Biochemist: The target is a DoxX family membrane protein from Corynebacterium, and the binder is a nanobody.

Target sequence: MNFLTSAALRVIPGAFILNSGIGKIGMPADASKGIQDFAATGVPAVKEIPSDQFGTVLGWSETALGGALLAPFVPNAAAGAGLTAFSVGLLSLYFADDDNTEEDGIRPSEQGLSLAKDSFLLAIGLGLLVGGLFGGKKKNKKAKKAKKAKKNS

Starting design: QVQLQESGGGLVQAGGSLRLSCTTSGFTFSNGRSSWFRQAPGEEREFVGAINYKGTTTDYADSVKGRFTISRDNAKNTFYLQMNSLKTEDTAVYYCAKPDTPYYSRLTYFYQYWGQGTQVTVSS

Here is the predicted structure of the unmutated complex.
Amino acid sequence: MNFLTSAALRVIPGAFILNSGIGKIGMPADASKGIQDFAATGVPAVKEIPSDQFGTVLGWSETALGGALLAPFVPNAAAGAGLTAFSVGLLSLYFADDDNTEEDGIRPSEQGLSLAKDSFLLAIGLGLLVGGLFGGKKKNKKAKKAKKAKKNS
Amino acid sequence: QVQLQESGGGLVQAGGSLRLSCTTSGFTFSNGRSSWFRQAPGEEREFVGAINYKGTTTDYADSVKGRFTISRDNAKNTFYLQMNSLKTEDTAVYYCAKPDTPYYSRLTYFYQYWGQGTQVTVSS
């Protein structure tokens, strides 16, 4: 995956997630508890985090992910894995309430439309993950062959 | 013009039952979960329970779980609170509420629209 393709996929989601994460750090206890209530509808394990700290924990997690997406030294596969995991969490909220879907359980209702758009982040995350894994393996084989040829000459 | 109106409050003996209704109007779309809250004199509003628009998902405060049931009739734009095995500590003004977003929370902050309240008094 070339640099321009990686940048096209990472810069906008990275900036968006970074801004979202920074905005959550240090949020008031009541707001933190409210966001935790919502998150728990899709990911019940988040209730293990103290409710007054959840917003800040989530904020730092999003800041780290956003920063990783924006940092060129972070491999595409690592950034993609993080974004994929984050997006799966968001889509679990979409599927947790059947008010979010039409009767087929997939197409978004009016209520679910905003959460359904998180599927675009999942697509980007999977693209970065797959592109990074297969691209990295090909580059490593080529570099090993070049090293071996140089040594034998 | 979004409106919510509670009805069905009154005086009931401990161990008795009462059914509250909340009639809604002016909504153009489903907005998260419809919820019941209550407020005893000198206390903050307390979450009682919530139901989603399709009626398939409910949530209840621990203090009322197993005694109270939320239901809805979307054809009448109404949702209900069936209160059974009432205790004197259930005495409060009961409010129905709806959010203006799809996001669910038990916190009053997340509810834009509130009814006027209906008094429930449980005598011993």

How does the nanobody sit?

Structural biologist: Every structure and outcome here reflects a computed view of the interface, with no laboratory measurement behind it. Numbering runs sequentially along each chain, without an antibody scheme.

The binder's CDR2 meets an acidic stretch, where its N52, Y53, K54 and T56 hydrogen bond with the target's D97 to D99. Its CDR3 lies along a target helix, touching D30, K33, G34, D37 and F38. In CDR1, the backbone of G32 hydrogen bonds to target Q111.

Biochemist: Round one changes the binder's Y to L at position 109, in CDR3. What happens?

Structural biologist: The variant is predicted to bind more tightly and becomes the current lead. The tyrosine has no steady target contact, while the leucine just reaches target A31. A smaller nonpolar side chain may fit better beside the helix, though so light a touch is only a partial explanation.

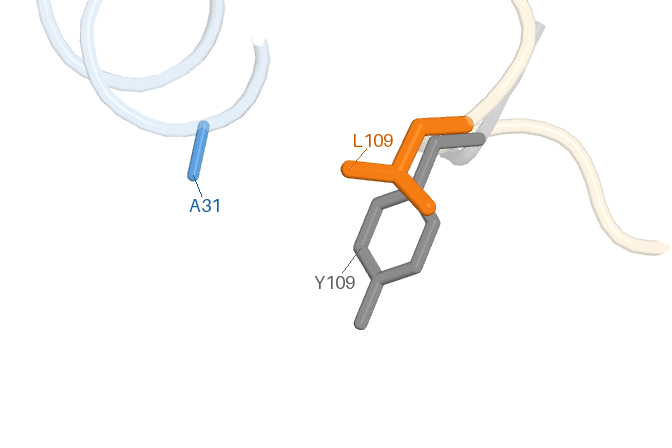
Y to L at position 109 near target A31, with the old side chain gray, the new one orange and the target's residues blue. Each close-up shows one of several predicted models, with close polar atoms joined by dashes; the discussion ignores those that don't recur across predictions.

Biochemist: And R to E at position 33, in CDR1?

Structural biologist: That is far inferior by the score. The arginine forms a salt bridge with target D97, whereas with glutamate the binder cannot be placed reliably. The mutation probably turns an attraction into a repulsion between two negative charges.

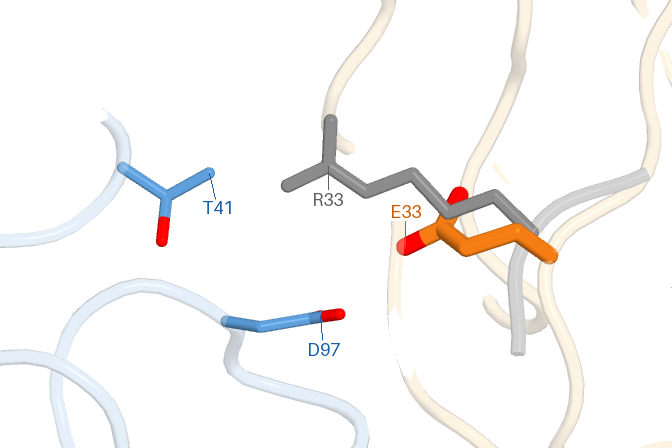
R to E at position 33, overlaid on the earlier pose, with target T41 and D97.

Biochemist: What about N to S at position 31, in the same loop?

Structural biologist: Predicted affinity is about the same, so the current lead keeps asparagine. Either side chain only grazes target Q111. A hydrogen bond appears between binder Y103 and target S114, without evident benefit.

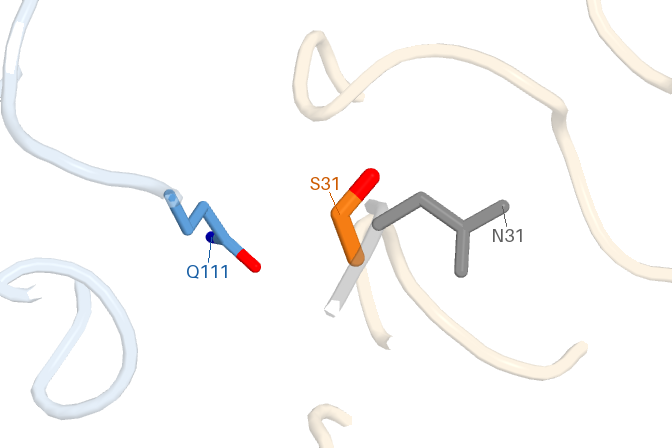
N to S at position 31, with target Q111.

Biochemist: How does S to K at position 105, in CDR3, fare?

Structural biologist: It is expected to reduce affinity sharply. The serine rests against target G34 and hydrogen bonds to target D37, and the lysine variant has no convincing placement. Lysine might seem a natural partner for aspartate, but this close to the helix there is probably no room for it.

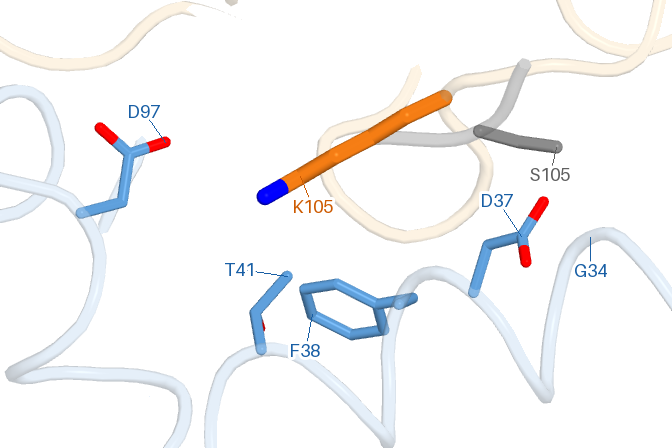
S to K at position 105, with target G34, D37, F38, T41 and D97.

Biochemist: Next door, R to Y at position 106?

Structural biologist: This variant is predicted to bind much more weakly. The arginine lies against target D37 and hydrogen bonds to it through its own backbone. With tyrosine, the binding arrangement becomes uncertain. A rigid, neutral ring may suit that acidic neighbour less well than a flexible, positive side chain.

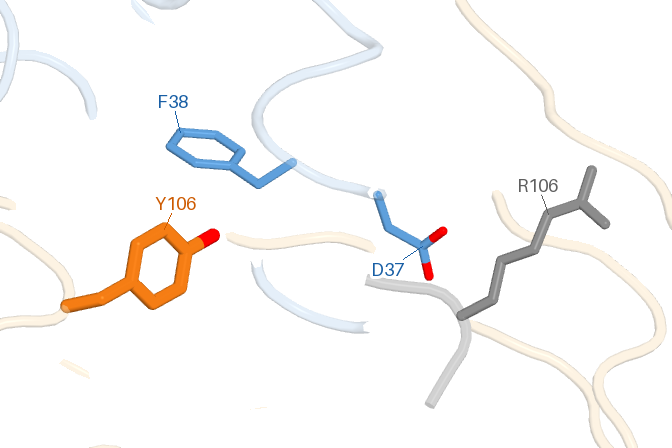
R to Y at position 106, overlaid on the earlier pose, with target D37 and F38.

Biochemist: Round six is T to H at position 56, in CDR2. How does it compare?

Structural biologist: It is superior by the score, so H56 joins L109 in the current lead. Both threonine and histidine hydrogen bond to target D98 and sit against it. Elsewhere, binder S105 and L107 lose their packing against target G34. The histidine ring may meet the aspartate with better geometry, but the contacts alone do not explain the gain.

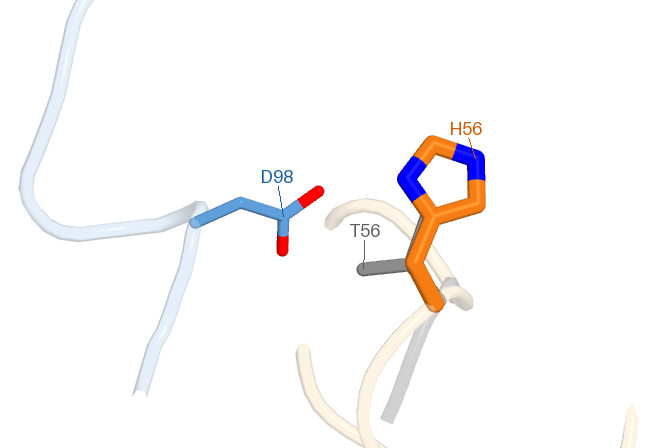
T to H at position 56, with target D98.

Biochemist: And T to S at position 57, right beside it?

Structural biologist: Weaker binding is predicted, and threonine stays. It brushes target A96, D97 and D98, while serine reaches only A96. Threonine's extra methyl group may help fill the edge of the interface or steady the local backbone.

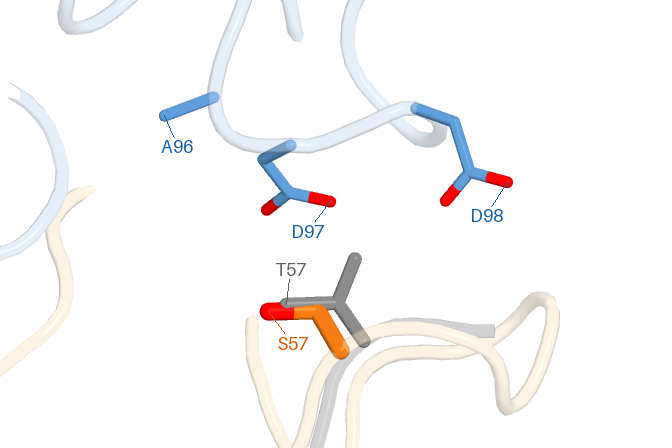
T to S at position 57, with target A96, D97 and D98.

Biochemist: Back in CDR1, what does N to T at position 31 do?

Structural biologist: It comes out about level by the score and is not carried forward. Threonine, like asparagine and serine, merely skims target Q111, suggesting that these small polar residues are interchangeable here.

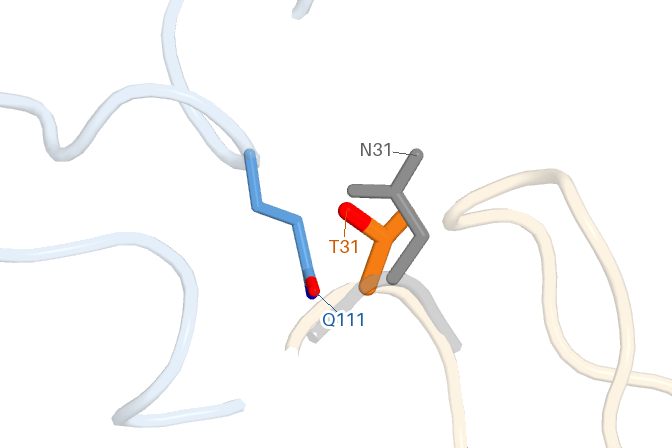
N to T at position 31, with target Q111.

Biochemist: What about S to D at position 30, also in CDR1?

Structural biologist: Expected affinity hardly moves, and serine remains. Both residues have only a glancing contact with target Q111, so the added negative charge probably lies too far out to matter.

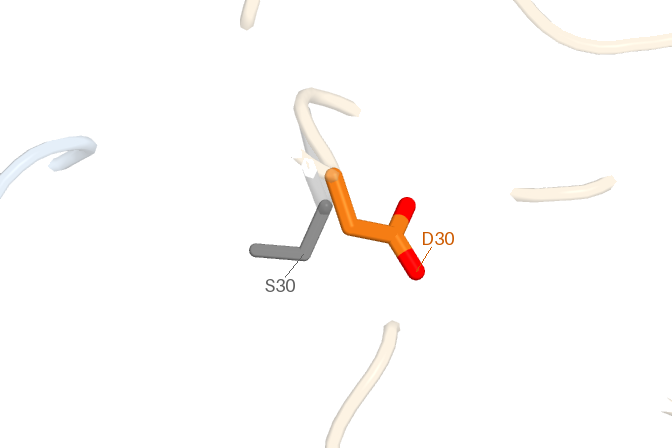
S to D at position 30, with no target residue near enough to be drawn.

Biochemist: Round ten changes R to G at position 106. What follows?

Structural biologist: By the score it is far inferior to the current lead. The arginine's contacts with target D37 vanish and the binder shifts, leaving glycine faintly touching target S20, E62, F86 and L90. Since tyrosine also fares badly, arginine's side chain seems to matter even though the hydrogen bond comes from its backbone.

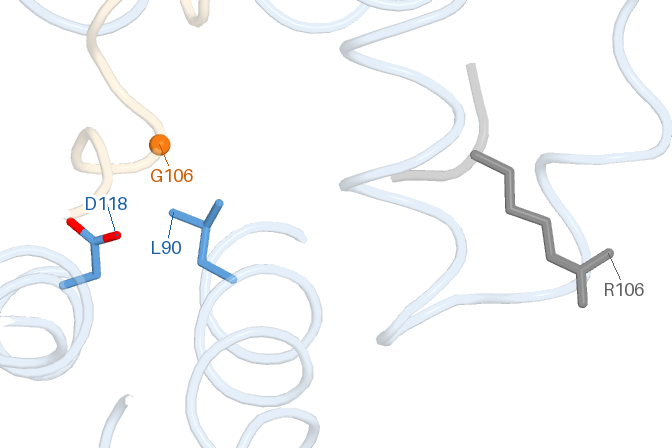
R to G at position 106, with the old binder overlaid on the new pose and target L90 and D118 drawn.

Biochemist: And G to M at position 32, in CDR1?

Structural biologist: The mutation is expected to reduce affinity greatly. Glycine in the current lead and methionine in the variant both make only marginal contact with target D99 and Q111, so the contacts leave the loss unexplained. Perhaps the loop needs a backbone shape that glycine adopts more easily.

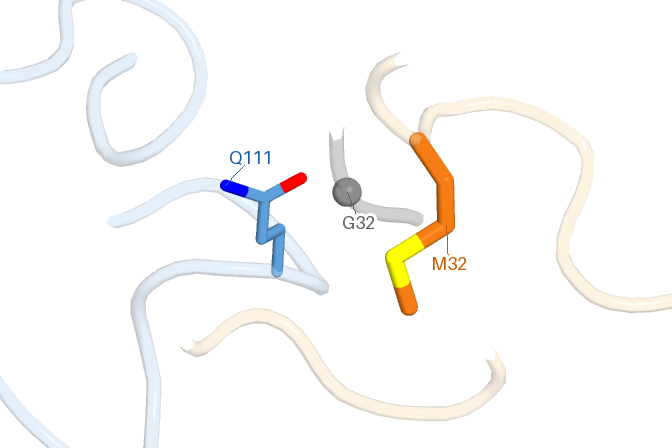
G to M at position 32, with target Q111.

Biochemist: How about S to K at position 30?

Structural biologist: It is predicted to bind about as tightly, so the current lead stands. Serine grazes target Q111, and lysine adds a faint touch on target D99. Neither charge makes much difference here, which fits a position on the rim of the interface.

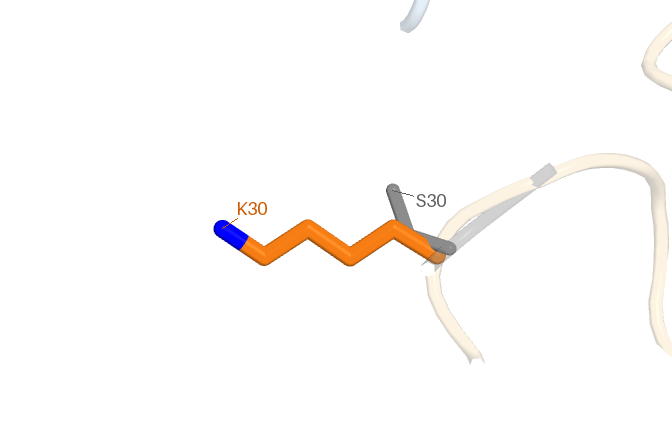
S to K at position 30, with no target residue close enough to show.

Biochemist: What happens with R to N at position 33?

Structural biologist: Much weaker binding is predicted. The salt bridge to target D97 is lost, and no dependable arrangement emerges. Asparagine is neutral, so repulsion cannot account for both results at this position. The likelier common cause is losing arginine's positive charge and reach.

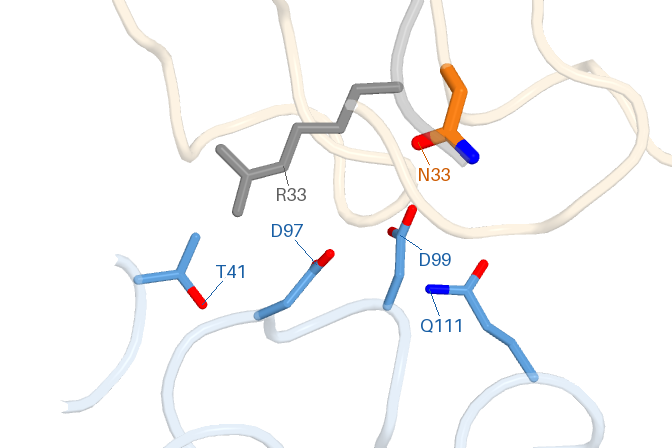
R to N at position 33, overlaid on the earlier pose, with target T41, D97, D99 and Q111.

Biochemist: And N to K at position 52, in CDR2?

Structural biologist: That variant is markedly inferior by the score. The asparagine hydrogen bonds to target D97 and D98 and nestles against target D99. With lysine, it is unclear where the binder sits. Even among acidic residues, a positive charge apparently cannot replace a compact amide that fits the local geometry.

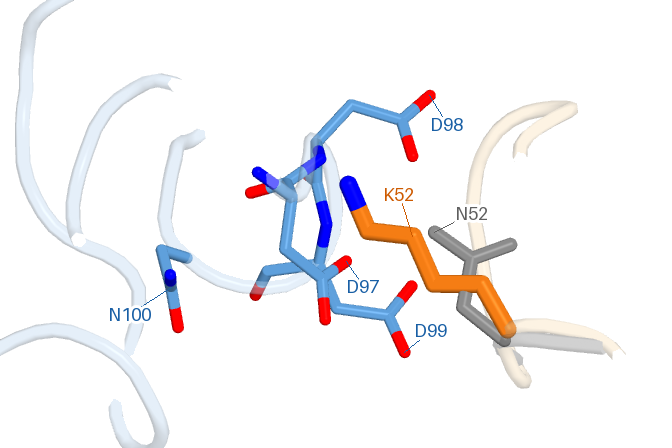
N to K at position 52, overlaid on the earlier pose, with target D97, D98, D99 and N100.

Biochemist: What does S to R at position 105 give?

Structural biologist: A large reduction in affinity is expected. Serine hydrogen bonds to target D37 in the current lead, while the arginine variant finds no well-defined position on the target. This echoes lysine and supports the idea that the site is too tight for long side chains.

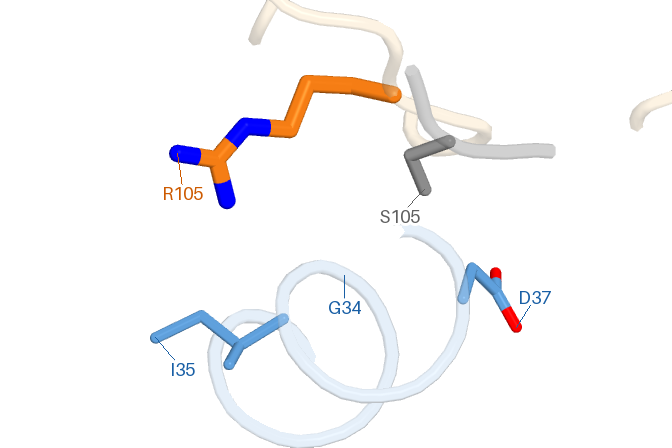
S to R at position 105, with target G34, I35 and D37.

Biochemist: And L to T at position 107, in CDR3?

Structural biologist: It is expected to enhance affinity, and the variant becomes the current lead. Leucine leans on target D30 and K33, and threonine keeps only the K33 contact. Elsewhere, binder N52 gains a hydrogen bond to target D99, binder S105 settles back against target G34, and binder L109 now packs against target A31. A smaller, polar residue may suit the charged surroundings and let the binder seat more closely.

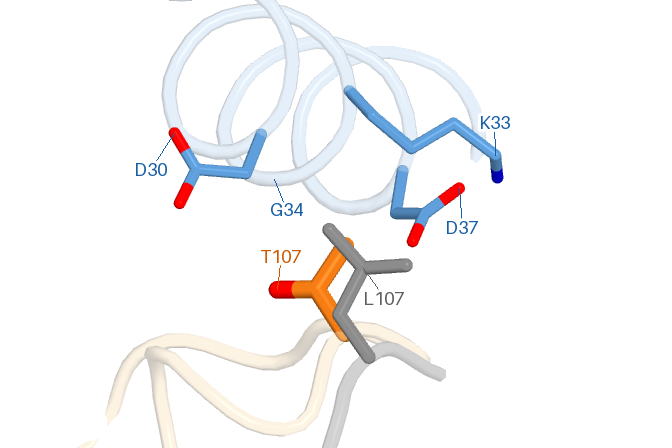
L to T at position 107, with target D30, K33, G34 and D37.

Biochemist: Which design ranks highest overall?

Structural biologist: The one combining Y to L at position 109, T to H at position 56 and L to T at position 107. It is far superior to the starting design by the score, although confidence in its predicted interface is only moderate.

Its sequence is: QVQLQESGGGLVQAGGSLRLSCTTSGFTFSNGRSSWFRQAPGEEREFVGAINYKGHTTDYADSVKGRFTISRDNAKNTFYLQMNSLKTEDTAVYYCAKPDTPYYSRTTLFYQYWGQGTQVTVSS

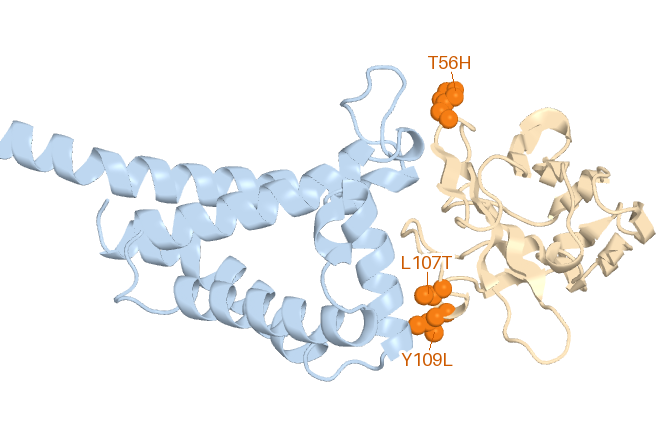
The whole final complex, with the target pale blue, the binder pale orange and the side chains that differ from the start as orange spheres.

Biochemist: So what does this target want from a binder?

Structural biologist: The predictions favor a hold on two patches. At the target's acidic D97 to D99 stretch, they prefer a binder with arginine at 33 for the salt bridge, a compact asparagine at 52 for hydrogen bonds, and histidine over threonine at 56. Threonine does better than serine at 57.

Along the target helix from D30 to F38, they favor a small serine at binder position 105 and arginine at 106, both engaging target D37, with threonine over leucine at 107 and leucine over tyrosine at 109. Binder Y53, K54, P102, Y103, Y104 and F110 also make contacts, but no mutation tests them.

Binder positions 30 and 31 tolerate the changes tried. The predictions argue against replacing R33 or R106, adding bulk at G32, or putting long, positive side chains at 52 or 105. A positive charge beside this target's aspartates seems to help only where the side chain also fits.